# Substitutions in a nanobody designed against ribosomal protein L17-like protein

The target is ribosomal protein L17-like protein from Ostreococcus.

Target sequence: MRSSTLRILASQLVTKGKVTTTLAKAMEVRKLADRLISMSKQGSVDARRRIRAYLDTDEAHTKVSVELAGRYMDQQGGYTRVTRSKRRSGDGAQLAVVEFVPSERSKTF

Starting nanobody, numbered sequentially along the chain: QVQLQESGGGLVQAGGSLRLSCAVSGITISDYNMYWYRQAPGKQRELVAIIYPAGETAYADSAKGRFTISRDNTKNTVYLQMDNLKPEDTAVYYCNAQYDSRNYWGQGTQVTVSS

Here is the predicted structure of the unmutated complex.
Amino acid sequence: MRSSTLRILASQLVTKGKVTTTLAKAMEVRKLADRLISMSKQGSVDARRRIRAYLDTDEAHTKVSVELAGRYMDQQGGYTRVTRSKRRSGDGAQLAVVEFVPSERSKTF
Amino acid sequence: QVQLQESGGGLVQAGGSLRLSCAVSGITISDYNMYWYRQAPGKQRELVAIIYPAGETAYADSAKGRFTISRDNTKNTVYLQMDNLKPEDTAVYYCNAQYDSRNYWGQGTQVTVSS
Repeated sequence: MRSSTLRILASQLVTKGKVTTTLAKAMEVRKLADRLISMSKQGSVDARRRIRAYLDTDEAHTKVSVELAGRYMDQQGGYTRVTRSKRRSGDGAQLAVVEFVPSERSKTF
Repeated sequence: QVQLQESGGGLVQAGGSLRLSCAVSGITISDYNMYWYRQAPGKQRELVAIIYPAGETAYADSAKGRFTISRDNTKNTVYLQMDNLKPEDTAVYYCNAQYDSRNYWGQGTQVTVSS
């Protein structure tokens, strides 16, 4: 069930631009999101198949393949950040926000 | 030396059509991911269309149903057919070739859509 949870969180991150979860899951989702963007920039048949396997909605796939790939075409890595948030009521788990960062590279020709 | 040269931009009324061309020399376009980007003044650039080496295409939501990317490998040229143009499509349009760490940009062509 953890891989299903990560897939859901990654889809939410891709479609909504940010997601809040526990710190441990946030770090895993960040790694997955960075990998998905890197694969989308490769564009090979194998890379596209892997992306579709994780992001099975057309909305999420389009956002990774077009919007996010385009945003980060000129940089390698560093597409997401994790920021600690409040602790969750009840069990006190440390929460964190995963979100995409603005592109830092100039697009000037 | 790799060169990407865009052409076909101009002024068009809303609802009209334009076809952009990107003539490429120095590389073989079917070996690269070929992209069309656009950038309006004061905004971040936006990827609008892709054609992959195997010929599969992908589009931004803002372009789906209105824009068509295609290529002619014998002319080493990529096209963007833009139909039902809207004022918000006004931007400089750039052609881009990318594969692995290699990344080449054209100089851009201005598209202006009047209301």

All structures and changes in binding described here are computed predictions, unconfirmed by measurement.

1. Ala58Met, in the nanobody's CDR2, raises predicted affinity. Alanine only grazes target Val66, whereas methionine lies against His61, Ser65 and Val66 on a target helix. The longer, flexible, nonpolar side chain probably covers surface that a methyl group cannot reach. Although nanobody Gln98 loses its hydrogen bond to the backbone of target Lys41, this variant becomes the baseline.

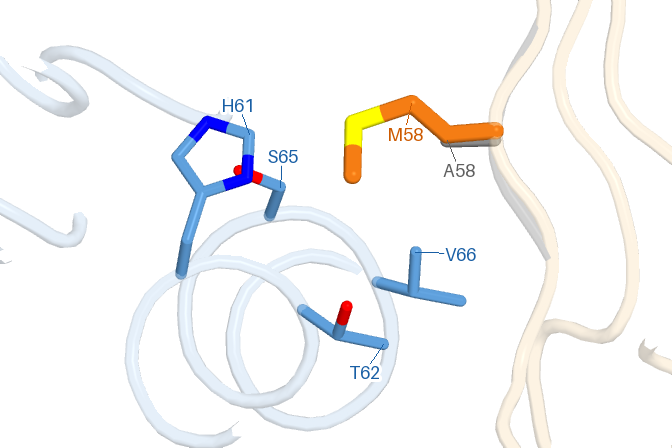
Ala58Met beside His61, Thr62, Ser65 and Val66, with the old side chain gray, the new one orange and target residues blue. Dashes in these pictures mark polar contacts in a single prediction; the text follows the consensus of the predictions, so the two can differ.

2. Tyr52Ser, also in CDR2, is predicted to weaken binding greatly. The tyrosine rests against target Gly43 and Arg48, and with serine no reliable complex is modelled. A broad ring suits both the exposed backbone of a glycine and the long side chain of an arginine, and serine is probably too small to replace it. Tyr52 stays.

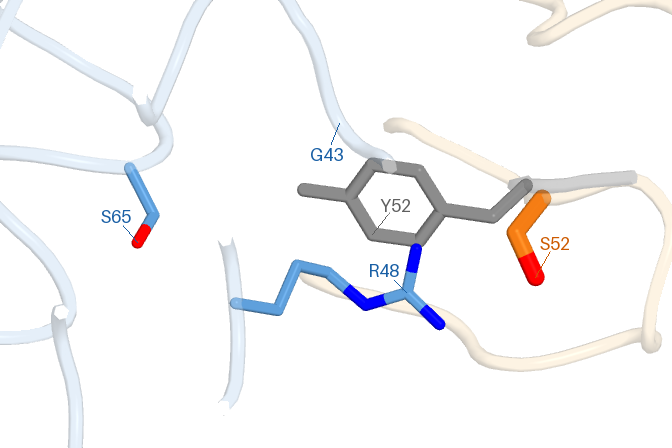
Tyr52Ser laid onto the earlier pose, with target Gly43, Arg48 and Ser65.

3. With Met58His, predicted affinity falls sharply. Methionine fits along target His61, Ser65 and Val66, but the histidine variant has no dependable placement. Since both alanine and methionine allow a complex, the difficulty may be fitting a rigid, polar ring against this helix. Met58 is retained.

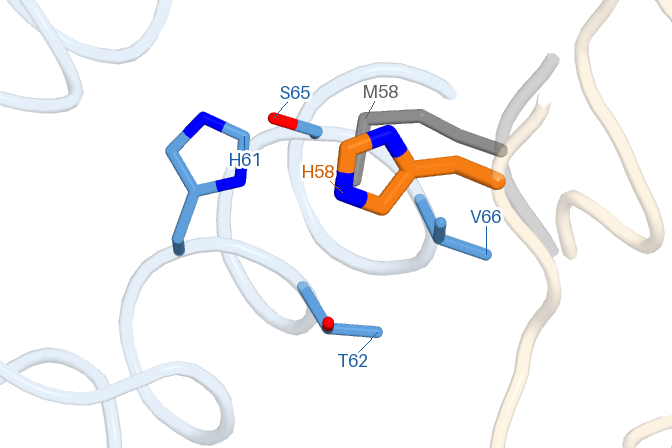
Met58His with target His61, Thr62, Ser65 and Val66.

4. Ile50Lys, in CDR2, is predicted to be strongly deleterious. Isoleucine makes a hydrophobic contact with target Val66, while lysine leaves the binding mode uncertain. A likely reason is the cost of withdrawing a charged group from water to face a nonpolar side chain. The baseline is unchanged.

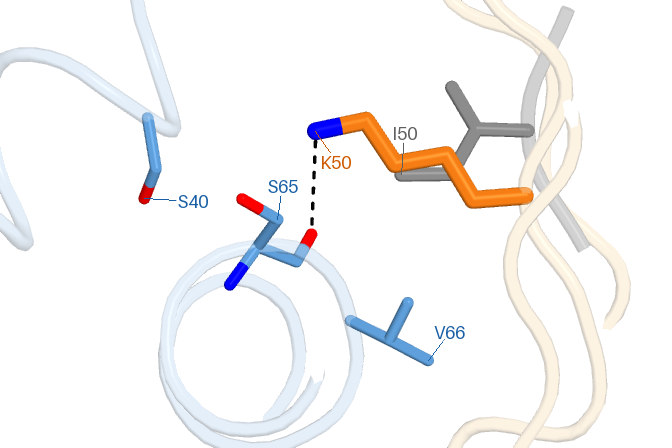
Ile50Lys with target Ser40, Ser65 and Val66.

5. Asn103Lys, in CDR3, is predicted to strengthen binding. Asparagine hydrogen-bonds to Asp74 in a target loop. Lysine forms a salt bridge with that aspartate and also donates a hydrogen bond to the backbone of Met73. Its reach and positive charge appear to suit this acidic site, and Lys103 joins Met58 in the baseline.

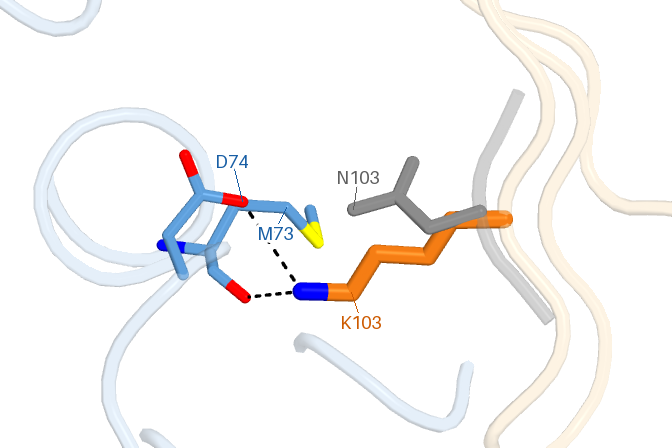
Asn103Lys with target Met73 and Asp74.

6. Tyr52Asp and Glu56Tyr together, both in CDR2, cause a large fall in predicted affinity. In the baseline, Tyr52 covers target Gly43 and Arg48, and Glu56 forms a salt bridge with Arg48. The variant still offers a ring and an acid, in exchanged positions, yet gives no credible complex. Their placement seems to matter, although the individual effects cannot be separated. Neither is kept.

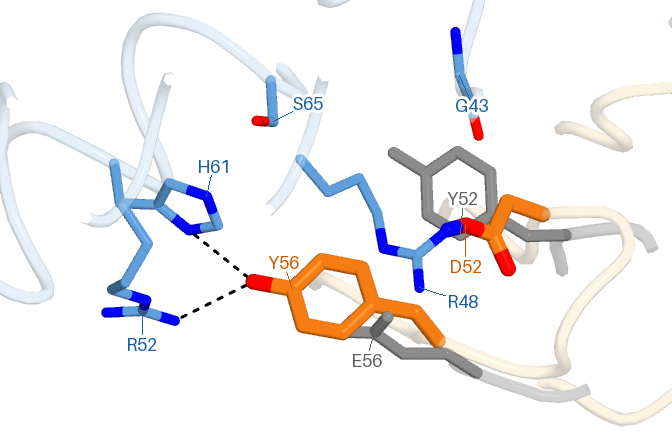
Tyr52Asp and Glu56Tyr with target Gly43, Arg48, Arg52, His61 and Ser65.

7. The variant combining Ile50Val and Tyr52Gly is far inferior by the computed score. Val50 packs against target Val66, where the baseline isoleucine only brushes Ser65 and Val66. Gly52, however, gives up the tyrosine's contacts with Gly43 and Arg48 and merely skims Val66.

The nanobody also shifts. Its Asn33 moves from the backbone of target Gln42 to that of Ser65, Tyr35 moves from Met73 to Gly70, Tyr37 gains a hydrogen bond to the Gly70 backbone, and Leu47 leaves Val66. Loss of the ring plausibly lets the nanobody slide, though a contribution from Val50 cannot be excluded. The baseline stands.

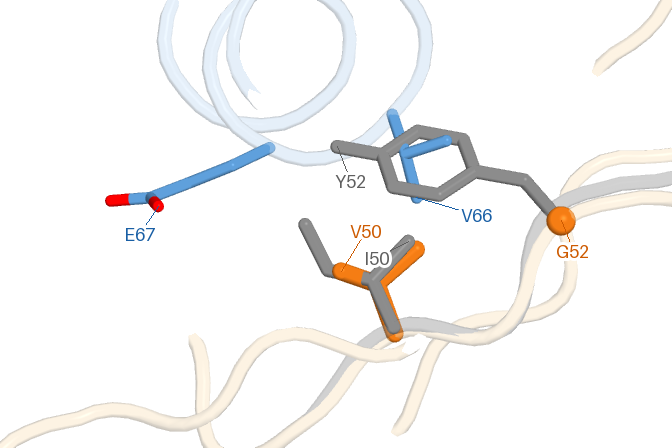
Ile50Val and Tyr52Gly, with the old binder laid onto the new pose, beside target Val66 and Glu67.

8. Predicted affinity rises with the CDR3 pair Tyr99Arg and Lys103Gln. Neither residue at position 99 contacts the target consistently. Gln103 hydrogen-bonds to target Asp74, giving up the lysine's salt bridge and its bond to the Met73 backbone. Elsewhere, nanobody Asn33 gains a hydrogen bond to the Lys41 backbone, Ile50 settles against Val66, and Glu56 packs against Arg48.

The local contacts do not explain the gain, which may come from a subtle reseating of the interface and cannot be credited to either substitution alone. The baseline now carries Met58, Arg99 and Gln103.

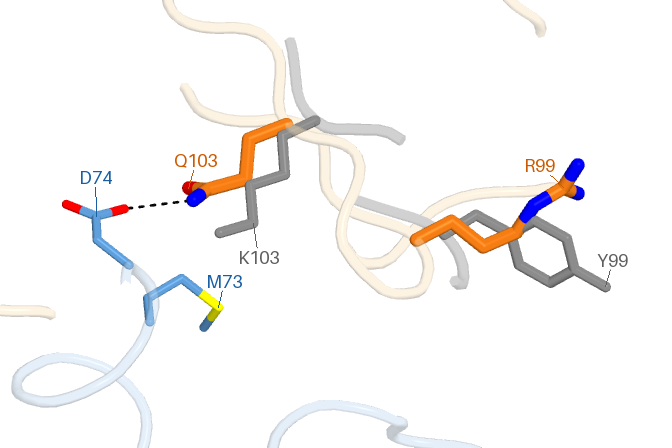
Tyr99Arg and Lys103Gln with target Met73 and Asp74.

9. Asn33Thr in CDR1, combined with Ser101Leu in CDR3, is predicted to weaken binding severely. Asn33 hydrogen-bonds to the backbone of target Lys41 and Gln42, whereas Ser101 has only a glancing contact with Gln76. The variant cannot be placed with confidence. Threonine may be too short to reproduce the amide's bonds, but the leucine could also be responsible. Both are discarded.

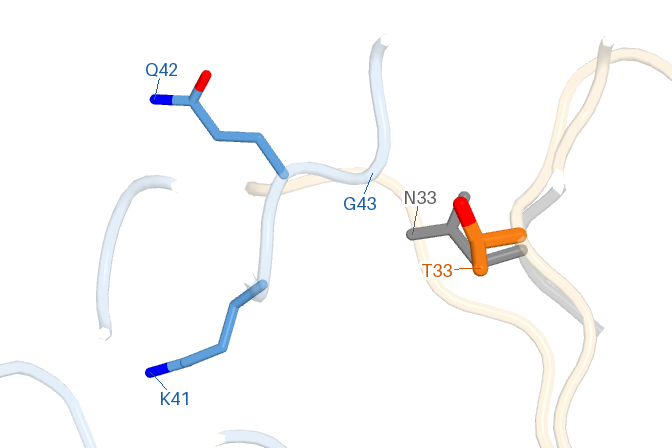
Asn33Thr with target Lys41, Gln42 and Gly43.

10. Tyr52Glu with Glu56Asp is predicted to be highly deleterious. The pair removes the ring from target Gly43 and Arg48 and shortens the acid that both lies along Arg48 and pairs with its charge. No convincing complex emerges. Extra negative charge near the arginine apparently cannot substitute for the original fit, and the baseline is retained.

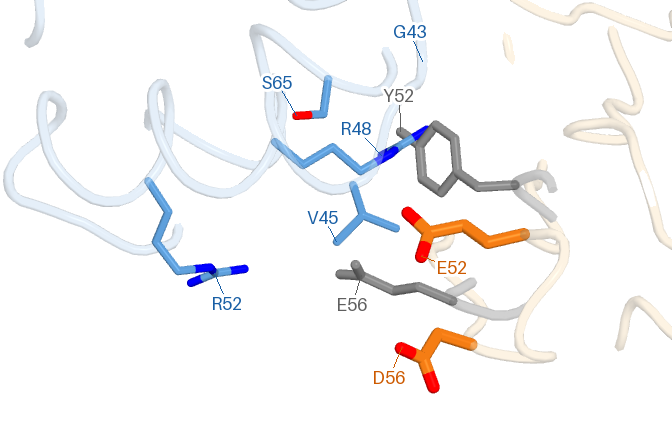
Tyr52Glu and Glu56Asp with target Gly43, Val45, Arg48, Arg52 and Ser65.

11. Asn33Lys lowers predicted affinity greatly. Like asparagine, lysine hydrogen-bonds to the backbone of target Lys41 and Gln42, and it adds contact with Gly43. Nanobody Arg45 gains packing against target Phe109, while Glu56 loses its packing against Arg48. These changes do not account for so large a loss. One possibility is that positive charge is unwelcome near target Lys41 and Arg48. Asn33 stays.

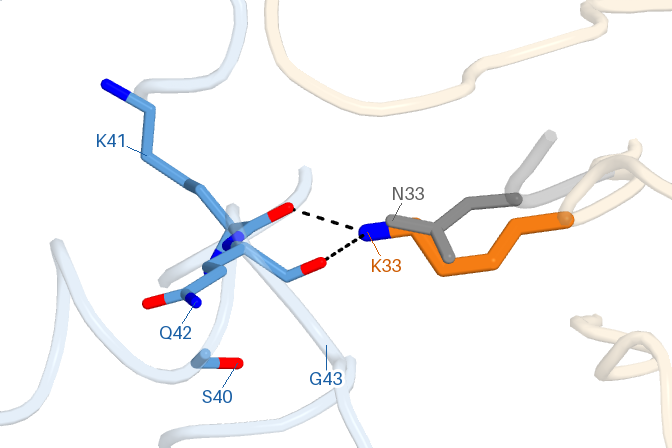
Asn33Lys with target Ser40, Lys41, Gln42 and Gly43.

12. The variant with Tyr35Glu in CDR1 and Tyr52Ile is far inferior by the computed score. Tyr35 lies against target Met73 and Tyr52 against Gly43 and Arg48, and without them the modelled complex is unreliable. Glutamate is a poor chemical match for methionine, and isoleucine, though hydrophobic, lacks a flat face. Either could contribute, and neither is carried forward.

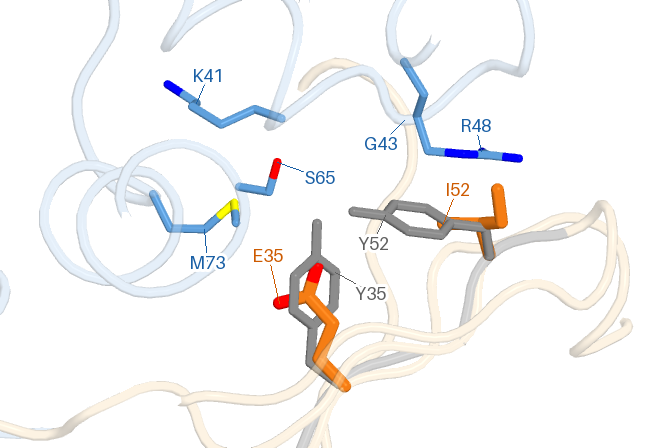
Tyr35Glu and Tyr52Ile laid onto the earlier pose, with target Lys41, Gly43, Arg48, Ser65 and Met73.

13. Gln98Tyr, in CDR3, is predicted to be about neutral. In the current baseline, glutamine hydrogen-bonds to the backbone of target Lys41 and touches Met73. Tyrosine packs against both but loses the bond. New hydrogen bonds link nanobody Tyr52 to Arg48 and Ser101 to Gln76. Gains and losses seem to balance, so Gln98 remains.

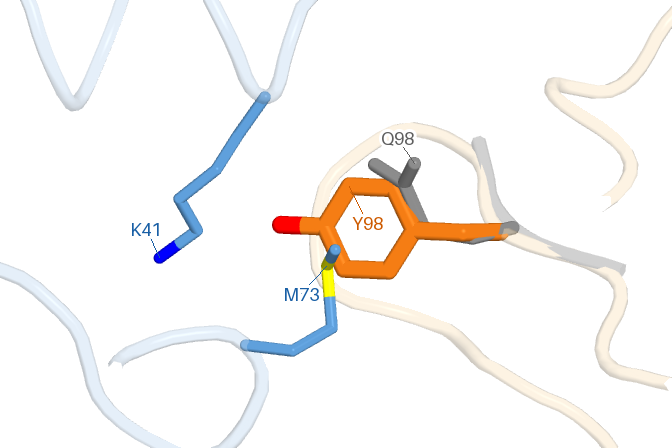
Gln98Tyr with target Lys41 and Met73.

14. Asn33Tyr together with Glu56Asp produces a steep drop in predicted affinity. The original residues bond to the backbone of target Lys41 and Gln42 and to the side chain of Arg48, respectively, whereas the variant has no well-supported pose. Tyrosine may crowd the backbone site, and aspartate may fall short of the arginine, but neither effect is isolated. The baseline holds.

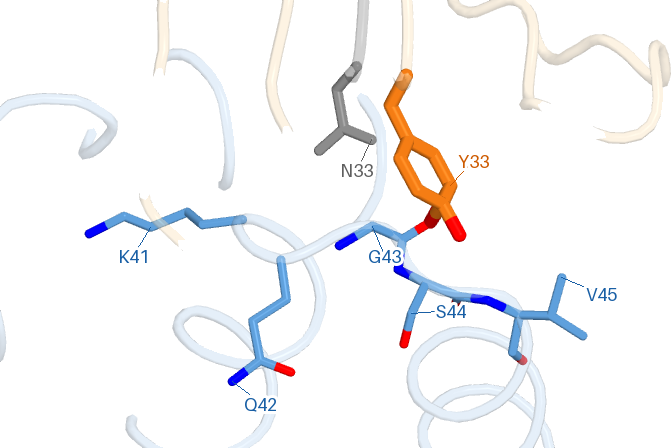
Asn33Tyr with target Lys41, Gln42, Gly43, Ser44 and Val45.

15. Tyr35His leaves predicted affinity essentially unchanged. Histidine lies against target Met73 just as tyrosine does. This suggests that a smaller aromatic ring suffices and that the tyrosine hydroxyl contributes little. With no clear gain, Tyr35 is kept.

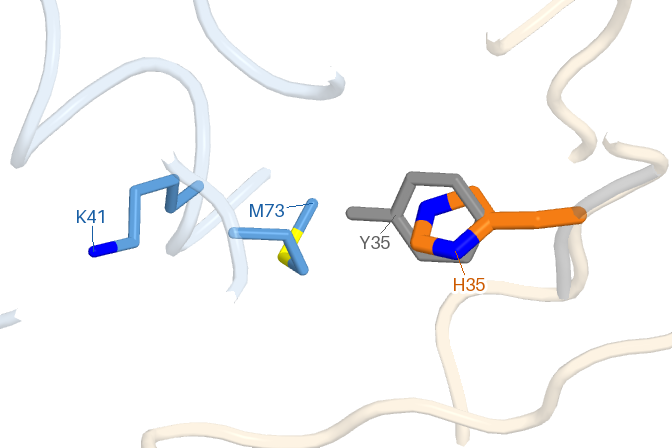
Tyr35His with target Lys41 and Met73.

16. Ile50His with Glu56Tyr is predicted to weaken binding greatly. A polar ring replaces the aliphatic contact with target Val66, and an uncharged ring replaces the salt-bridge partner of Arg48. No trustworthy complex results. Either mismatch could explain the loss, and both substitutions are set aside.

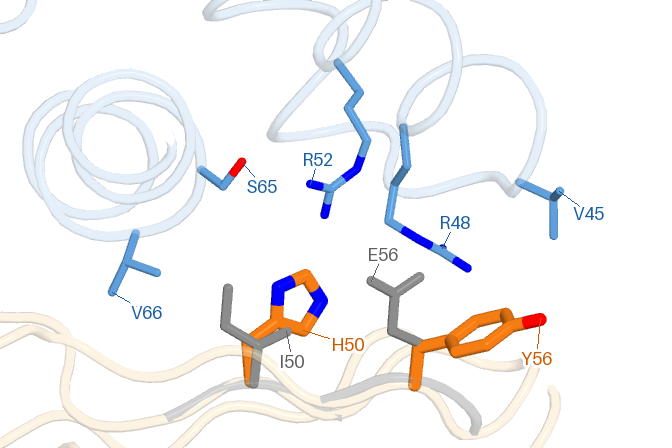
Ile50His and Glu56Tyr laid onto the earlier pose, with target Val45, Arg48, Arg52, Ser65 and Val66.

The best design overall is variant 8, which differs from the start by Ala58Met, Tyr99Arg and Asn103Gln. Its interface is modelled with confidence, and it is predicted to bind far more strongly than the starting nanobody.

Final sequence: QVQLQESGGGLVQAGGSLRLSCAVSGITISDYNMYWYRQAPGKQRELVAIIYPAGETMYADSAKGRFTISRDNTKNTVYLQMDNLKPEDTAVYYCNAQRDSRQYWGQGTQVTVSS

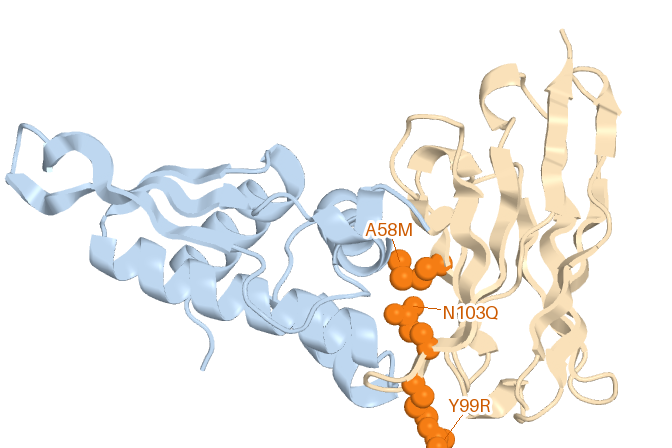
The final complex, with the target pale blue, the nanobody pale orange and side chains that differ from the start as orange spheres.

The predictions favor nonpolar side chains along the target helix bearing Val66: isoleucine at nanobody position 50 and a long, flexible methionine at 58. Around target Gly43 and Arg48, they favor a broad ring at 52 and glutamate at 56, although position 56 is only varied alongside other substitutions. The backbone of Lys41 and Gln42 appears best served by the small, neutral amide of Asn33.

The target's Met73–Asp74 loop allows more choice. Tyrosine or histidine serves at nanobody position 35, and glutamine or tyrosine at 98. Position 103 suits a long hydrogen-bond donor, either lysine or, together with Arg99, glutamine.

Framework residues complete the modelled interface but are never varied. Tyr37 and Leu47 cover target Gly70, with Leu47 also on Val66. Arg45 pairs with Asp74 and touches Ser106, Lys64 bonds to Thr62, and Tyr94 and Trp105 rest against Phe109.

The predictions argue against lysine at 33 or 50, histidine at 58, and paired substitutions that disturb Asn33 or Glu56. Above all, they favor keeping Tyr52, since every variant that replaces it is predicted to bind far more weakly.